Engineer: What surface does this nanobody cover? The target is the protein component of ribonuclease P from Bacillales.

Target sequence: MQRRLRLTNRRDFQTVYRWGKSAANSQFVVYYRRNPNTERFRLGISASKKLGNAVVRNRLRRQIKEIVRLHVDQIQPQHDVIIIARKPSTAQDYWQMEKSLLHVLKRAGLLAGRR

Starting nanobody: EVQLVESGGGLVQPGGSLRLSCAASGRTSDILQMAWFRQAPGQEREFVAGIRLTDGSTLYADSVRGRFTNSRDNSKNTLYLQMNSLRAEDTAVYYCAANRYAIPYDYIFDDDFDYWGQGTLVTVSS

A model of the two together, with the target as the first chain:
């Protein structure tokens, strides 16, 4: 995931949590807010310490980033998006995680179509 | 960095009432959802009642709907659970929990919450 597509500022996270919309499944919560100042989207990832040690959390972040990168053209532009990993996601392999992420993004109305 | 302290538990007869309190301290301005969970002996912790702090919306577990009421005092950073018409099956340790974001209620589970109190025991017995 390229740095230019990253949501990293604590203030921006708070804005999305407070004023954005959300959707969820058993493995992920997605928060999203329209951001007309970006041509694509900005991605934030939250993996709480309760999910496991740094190895587990870094694997989750890496896999989420890779899945989003491979589907970047399918994600609605002009949004700030936060993906929150939930405990059941720690048990998923890559394919299960990809299916679950796409499912929650579709529930959020953030998928533009098939690629 | 956020501390939650529950109080108000105790022994009460069936049909009685109790009011639980959860005092929040520390960096409370970031908290956007609070909830009550409970755990009976030998059971998993279960959701009881929640409040989303952005819009004040509440949800109750089916087993307590109509009997329990969430309310909040923003000036004191305190969440209350008014528990009426108590039954023996309400006996449990009650926990206050908080998050810096709100989970949609269809998918709210205890392992989503970052901050927890120590719990307060409610015993409903004749």
């Amino acid at each position: 995931m390229q740095r230019r597509l990253r949501l990293t500022n604590r203030r921006d996270f708070q804005t999305v949590y407070r004023w954005g919309k959300s959707a969820a499944n058993s493995q992920f919560v997605v928060y999203y807010r329209r951001n007309p100042n970006t041509e694509r989207f900005r991605l934030g990832i939250s993996a709480s310490k309760k999910l496991g040690n740094a190895v587990v959390r870094n694997r989750l972040r890496r896999q989420i980033k890779e899945i989003v990168r491979l589907h970047v053209d399918q994600i609605q532009p002009q949004h700030d998006v936060i993906i929150i990993a939930r405990k059941p996601s720690t048990a998923q392999d890559y394919w299960q995680m990809e299916k679950s992420l796409l499912h929650v993004l579709k529930r959020a109305g953030l998928l533009a179509g098939r690629r | 960095e956020v501390q939650l302290v529950e109080s108000g538990g105790g022994l009460v007869q069936p049909g009685g009432s109790l009011r639980l309190s959860c005092a929040a301290s520390g960096r409370t301005s970031d908290i956007l959802q609070m909830a009550w969970f409970r755990q009976a002996p030998g059971q998993e912790r279960e959701f009881v009642a929640g409040i989303r702090l952005t819009d004040g919306s509440t949800l109750y577990a089916d087993s307590v709907r109509g009997r329990f009421t969430n309310s909040r005092d923003n000036s004191k950073n305190t969440l209350y659970l008014q528990m009426n018409s108590l039954r023996a099956e309400d006996t449990a340790v009650y926990y206050c929990a908080a998050n810096r974001y709100a989970i949609p209620y269809d998918y709210i589970f205890d392992d989503d919450f970052d901050y927890w109190g120590q719990g307060t025991l409610v015993t409903v017995s004749s």

Analyst: It covers a patch of strands and neighboring helices and loops, with aromatic and aliphatic side chains amid many basic ones. All structures and binding effects here are computed, not measured. Numbering is sequential along each chain.

In the binder's CDR3 loop, Tyr101 rests against target Tyr17, Tyr31 and Ile84, while Asp112 forms a salt bridge with target Arg86. CDR1 meets the target helix carrying Arg10, Gln14 and Arg18.

Engineer: What comes of asparagine in place of Arg100 and tyrosine in place of Phe109, both in CDR3?

Analyst: Predicted binding is stronger, and this becomes the working design. Position 100 still grazes target Tyr17, position 109 loosens against target Arg86, and binder Tyr107 loses some packing, so the contacts don't explain the gain. Removing a positive charge near a basic surface may help, but neither mutation is isolated.

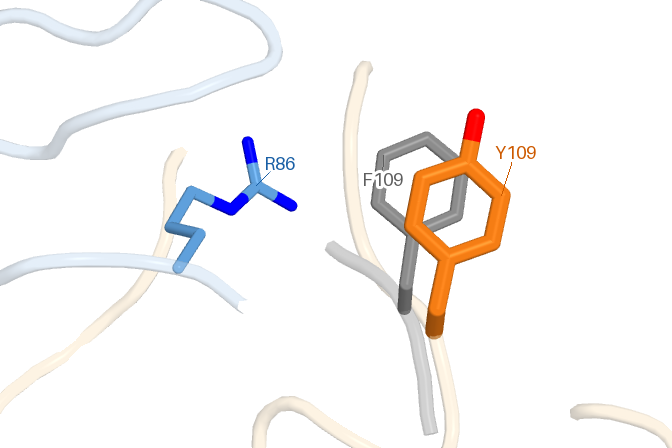
Tyrosine in place of Phe109 beside target Arg86, with the old side chain gray, the new one orange and the target blue. In every panel, a dashed line is a polar contact in that particular model; the text follows the consensus of the predictions, so the two can differ.

Engineer: And arginine in place of Phe113 with phenylalanine in place of Asp114?

Analyst: The calculation strongly disfavors this mutant and finds no reliable placement for it. Phe113 only brushes target Lys50, while Asp114 hydrogen-bonds to target Ser48. Adding a cation and removing an acid near that lysine may be the trouble.

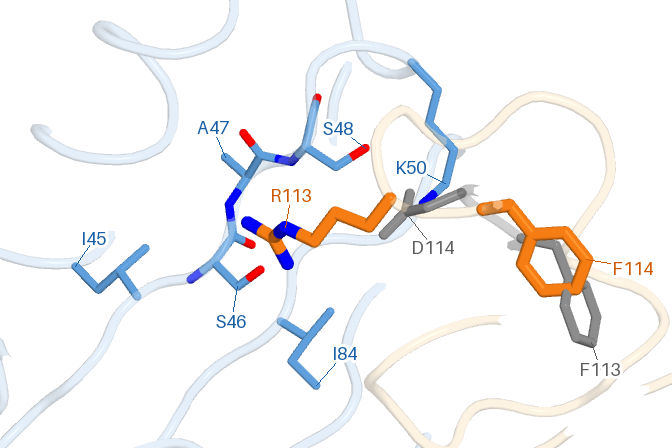
Arginine in place of Phe113 and phenylalanine in place of Asp114, overlaid on the earlier pose near target Ser48 and Lys50.

Engineer: How about arginine in place of Tyr101 and tyrosine in place of Asp112?

Analyst: Predicted binding is far weaker, with no dependable pose. The pair removes both the ring lying against the target's hydrophobic patch and the acid paired with its Arg86. Either loss could matter.

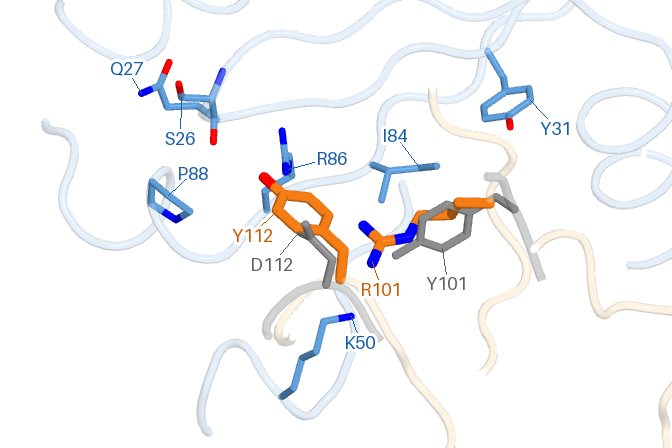
Arginine in place of Tyr101 and tyrosine in place of Asp112, overlaid on the earlier pose near target Tyr31, Ile84 and Arg86.

Engineer: Take proline in place of Asp30, lysine in place of Arg52, threonine in place of Ala102 and alanine in place of Asp114.

Analyst: That is much less likely to bind, by the model, and its placement is uncertain. In the working design, Asp30 bonds to target Arg10 and Gln14, the Ala102 backbone to target Tyr31, and Asp114 to target Ser48. Arg52, in CDR2, has no steady partner. The blame can't be apportioned.

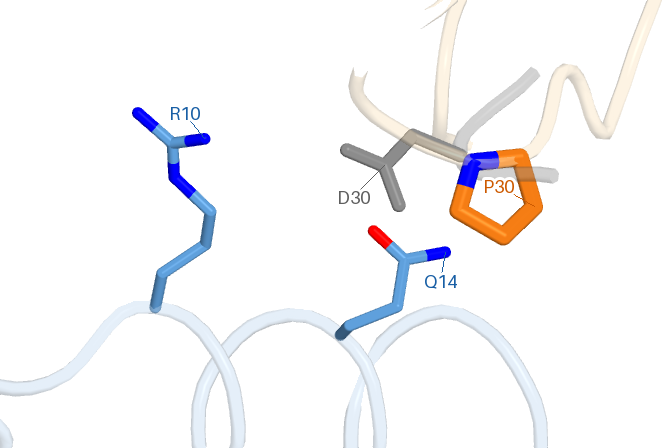
Proline in place of Asp30, beside target Arg10 and Gln14.

Engineer: What about tyrosine in place of Asp30 alone?

Analyst: Predicted binding is about the same, so aspartate stays. The ring lies against target Arg10 and Gln14, perhaps compensating for the lost salt bridge and hydrogen bond.

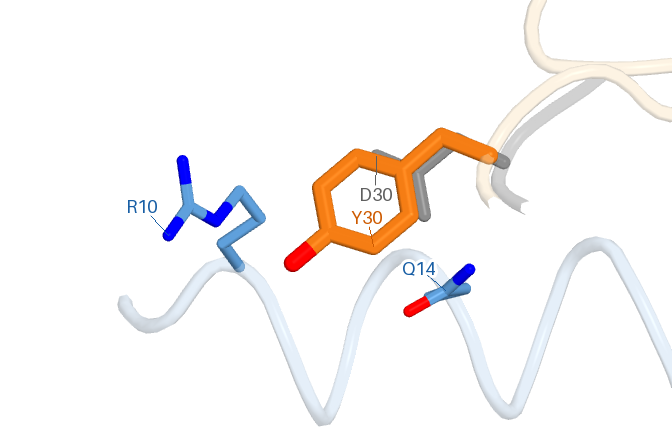
Tyrosine in place of Asp30, beside target Arg10 and Gln14.

Engineer: And glutamate in place of Tyr105, in CDR3?

Analyst: The calculation favors it, and it joins the working design. The tyrosine has no steady contact, whereas glutamate touches target Ala24 and forms a salt bridge with Arg86. Binder Tyr109 also gains packing against target Pro88. Giving that arginine another acidic partner plausibly explains the gain.

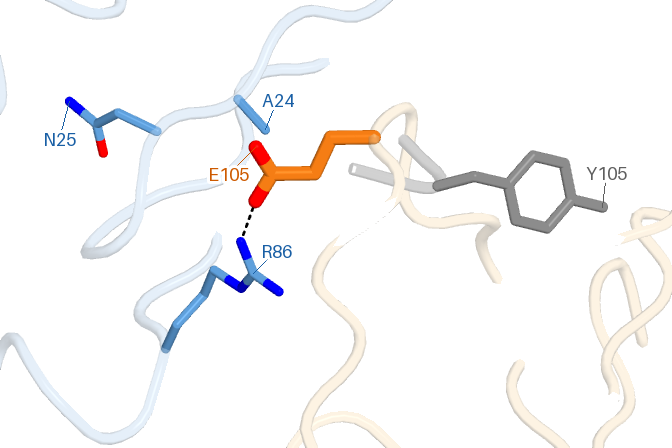
Glutamate in place of Tyr105, near target Ala24, Asn25 and Arg86.

Engineer: What about arginine in place of Tyr101 with glutamate in place of Tyr109?

Analyst: By the model, binding is far less likely, and no pose is convincing. Two rings go, one from target Tyr17, Tyr31 and Ile84, the other from target Arg86 and Pro88. Charged side chains may be poor substitutes for that packing.

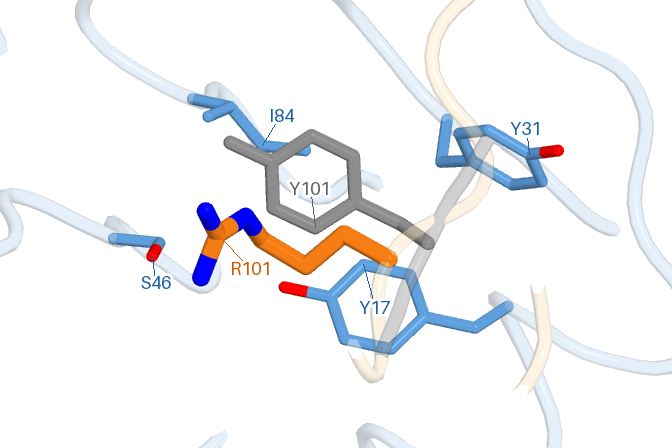
Arginine in place of Tyr101, near target Tyr17, Tyr31 and Ile84.

Engineer: Consider valine in place of Ile31, methionine in place of Gln33, phenylalanine in place of Tyr109 and glutamate in place of Asp111.

Analyst: This mutant is more likely to bind, by the model, and all four mutations carry forward. The two CDR1 positions make no steady contact before or after, and the restored phenylalanine lies against target Arg86 and Pro88 as tyrosine does. Asp111 touches target Lys87, while the longer glutamate reaches Lys50 too. That reach may help, though no single mutation can take the credit.

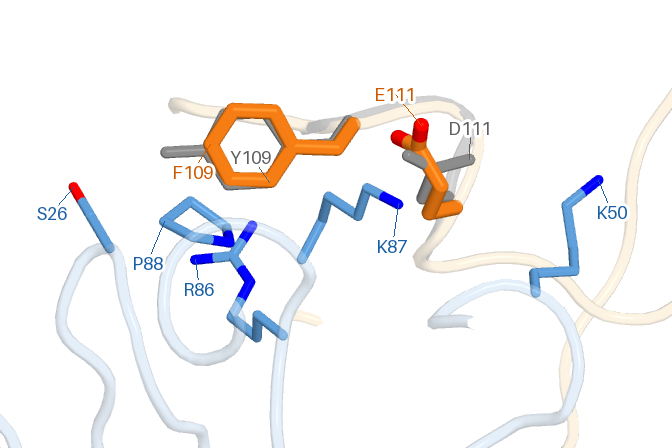
Phenylalanine in place of Tyr109 and glutamate in place of Asp111, near target Lys50, Arg86, Lys87 and Pro88.

Engineer: And alanine in place of Asp110?

Analyst: The calculation is indifferent, so the working design stands. Either residue only grazes target Lys50, suggesting this acid contributes little.

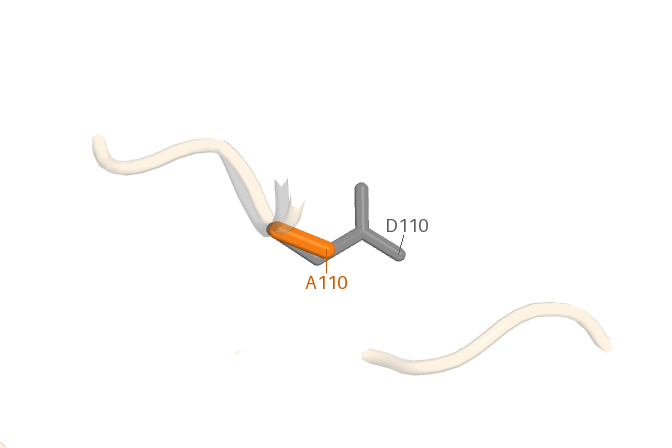
Alanine in place of Asp110, with no target residue close enough to draw.

Engineer: What of arginine in place of Tyr107, arginine in place of Phe109, lysine in place of Asp112 and leucine in place of Phe113?

Analyst: Predicted binding is much weaker, without a trustworthy pose. The first three original residues engage target Arg86 through a backbone hydrogen bond, packing and a salt bridge, respectively. Surrounding that arginine with positive charges probably repels it.

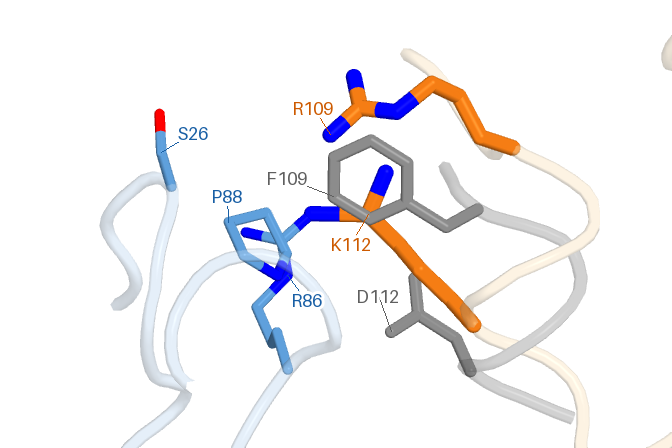
Lysine in place of Asp112 and arginine in place of Phe109, near target Ser26, Arg86 and Pro88.

Engineer: How does glutamine in place of Ile108 fare?

Analyst: It is disfavored by the calculation. Isoleucine's light touch on target Arg86 disappears, along with that arginine's contacts to binder Tyr107 and Phe109. New contacts elsewhere, including a salt bridge from binder Asp114 to target Lys50, don't compensate. Isoleucine may support the loop's shape.

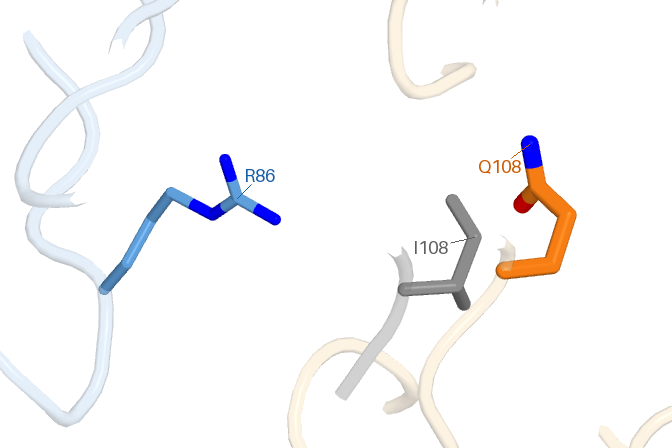
Glutamine in place of Ile108, near target Arg86.

Engineer: And glycine in place of Ser29 with alanine in place of Ile108?

Analyst: The model makes this far less likely to bind. Position 29 loses its backbone hydrogen bond to target Arg18. Ala108 still brushes target Arg86, but binder Tyr107 again loses its bond there. The smaller residues may loosen both loops.

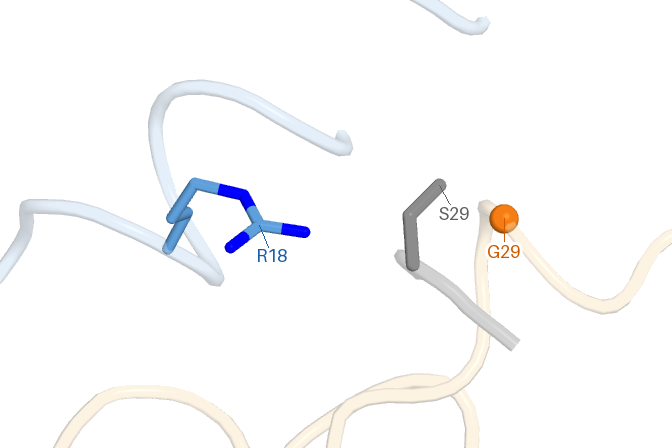
Glycine in place of Ser29, beside target Arg18.

Engineer: What follows from proline in place of Tyr101 and phenylalanine in place of Tyr107?

Analyst: Much weaker predicted binding. Proline touches target Tyr31 and Ile84 but misses Tyr17. The pose shifts, and binder Glu105 loses target Ala24 and Arg86. Phe107 keeps its backbone bond, making proline the likelier cause.

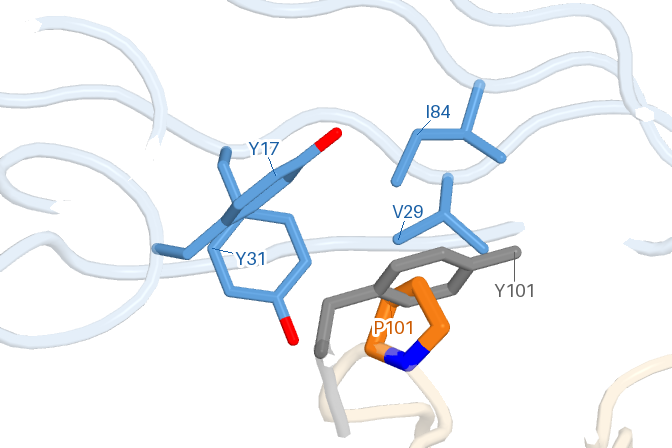
Proline in place of Tyr101, near target Tyr17, Val29, Tyr31 and Ile84.

Engineer: Take asparagine in place of Tyr101, threonine in place of Pro104, glycine in place of Glu111 and isoleucine in place of Asp112.

Analyst: The calculation heavily disfavors it and cannot settle its position. Gone together are the central ring, the proline covering target Ser22 through Ala24 and Val29, and the acids facing target Lys50, Lys87 and Arg86. Their separate costs are unknown.

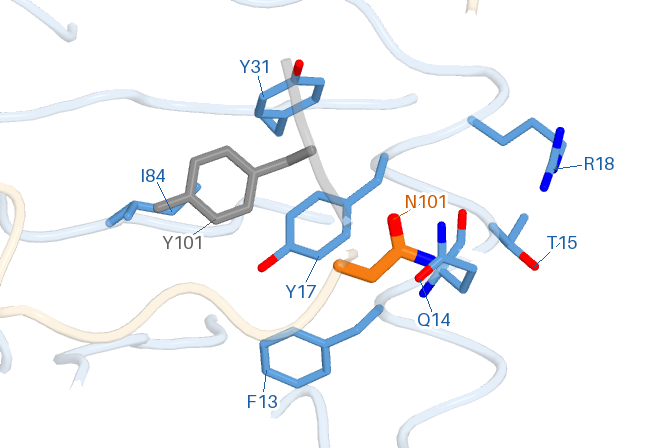
Asparagine in place of Tyr101, overlaid on the earlier pose near target Tyr17, Tyr31 and Ile84.

Engineer: And alanine in place of Ser29 with phenylalanine in place of Tyr107?

Analyst: Predicted binding is essentially unchanged, and neither is kept. Both backbone hydrogen bonds, to target Arg18 and Arg86, survive, so the hydroxyls seem dispensable. That further implicates proline in the earlier pairing with Phe107.

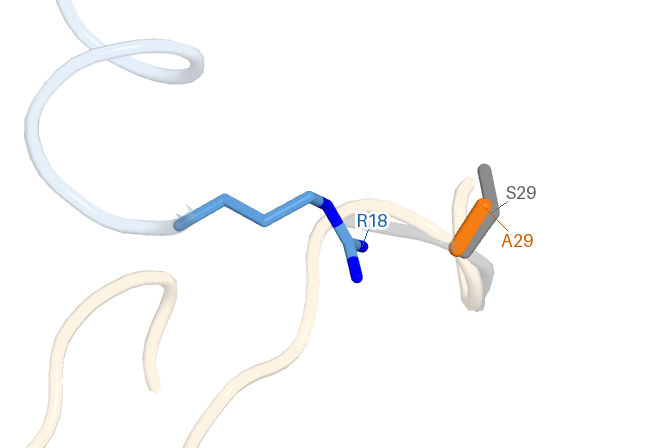
Alanine in place of Ser29, beside target Arg18.

Engineer: How about tyrosine in place of Asp114?

Analyst: It is about as likely to bind, by the model, so aspartate remains. Tyrosine gives up the hydrogen bond to target Ser48 and merely skims that residue and Lys50. The bond appears optional.

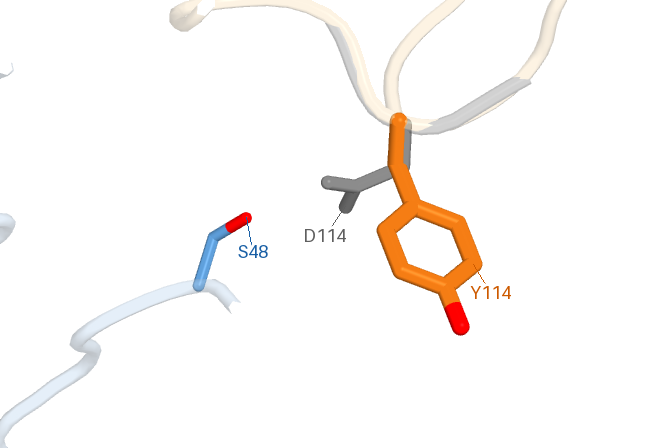
Tyrosine in place of Asp114, beside target Ser48.

Engineer: And tyrosine in place of Asp112 alone?

Analyst: Predicted binding is far weaker, and no reliable pose remains. This isolates position 112, where a bulky neutral ring cannot supply the salt bridge to target Arg86. That pairing is probably an anchor.

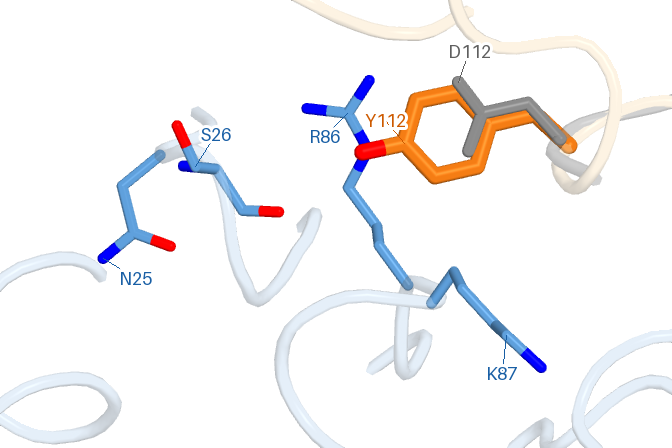
Tyrosine in place of Asp112, overlaid on the earlier pose near target Ser26, Arg86 and Lys87.

Engineer: What about arginine in place of Asp30, serine in place of Thr54, asparagine in place of Tyr101 and isoleucine in place of Glu105?

Analyst: It is strongly disfavored by the calculation, with uncertain placement. Asp30 contacts target Gln14, and Thr54 has no steady partner. Losing the Tyr101 ring and the Glu105 salt bridge is a plausible cause, though added positive charge could contribute.

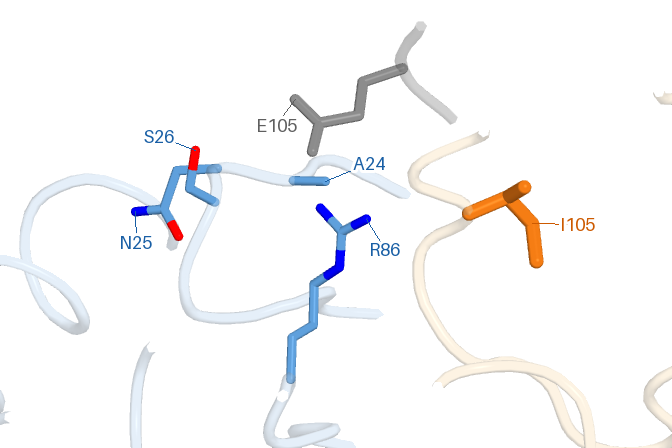
Isoleucine in place of Glu105, overlaid on the earlier pose near target Ala24 and Arg86.

Engineer: Which design comes out best overall?

Analyst: The working design with valine in place of Ile31, methionine in place of Gln33, asparagine in place of Arg100, glutamate in place of Tyr105 and glutamate in place of Asp111. Its predicted binding is far stronger than the starting nanobody's, and the model is confident of its interface.

Final sequence: EVQLVESGGGLVQPGGSLRLSCAASGRTSDVLMMAWFRQAPGQEREFVAGIRLTDGSTLYADSVRGRFTNSRDNSKNTLYLQMNSLRAEDTAVYYCAANNYAIPEDYIFDEDFDYWGQGTLVTVSS

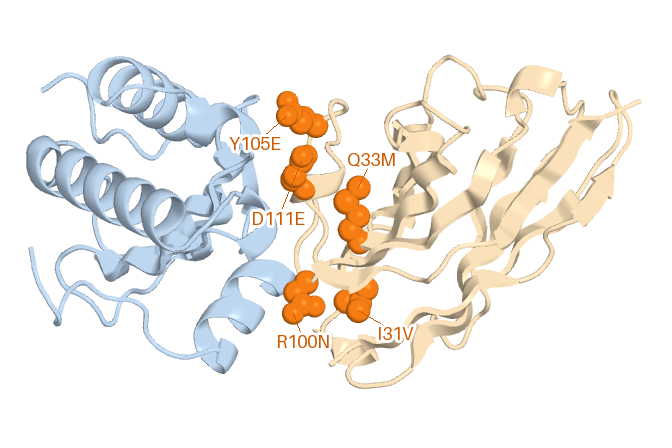
The whole final complex, with the target pale blue, the binder pale orange and side chains that differ from the start as orange spheres.

Engineer: So what does this target want from a binder?

Analyst: The predictions favor a CDR3 combining hydrophobic packing with well-placed acids. Binder Asp112 and Glu105 pair with target Arg86, and each has support from a single mutation. Binder Glu111 reaches target Lys50 and Lys87. Tyrosine at binder position 101 appears to suit target Tyr17, Tyr31 and Ile84, although its replacements all come with other mutations. Binder Pro104 and a ring at 109 add packing, and Ile108 seems to support the loop.

The calculation tolerates some change at binder positions 30, 110 and 114, and at 29 and 107 when their backbone bonds survive. It argues against adding positive charge around target Arg86, removing that arginine's acidic partners, giving up the binder's ring at 101, or making its position 108 polar.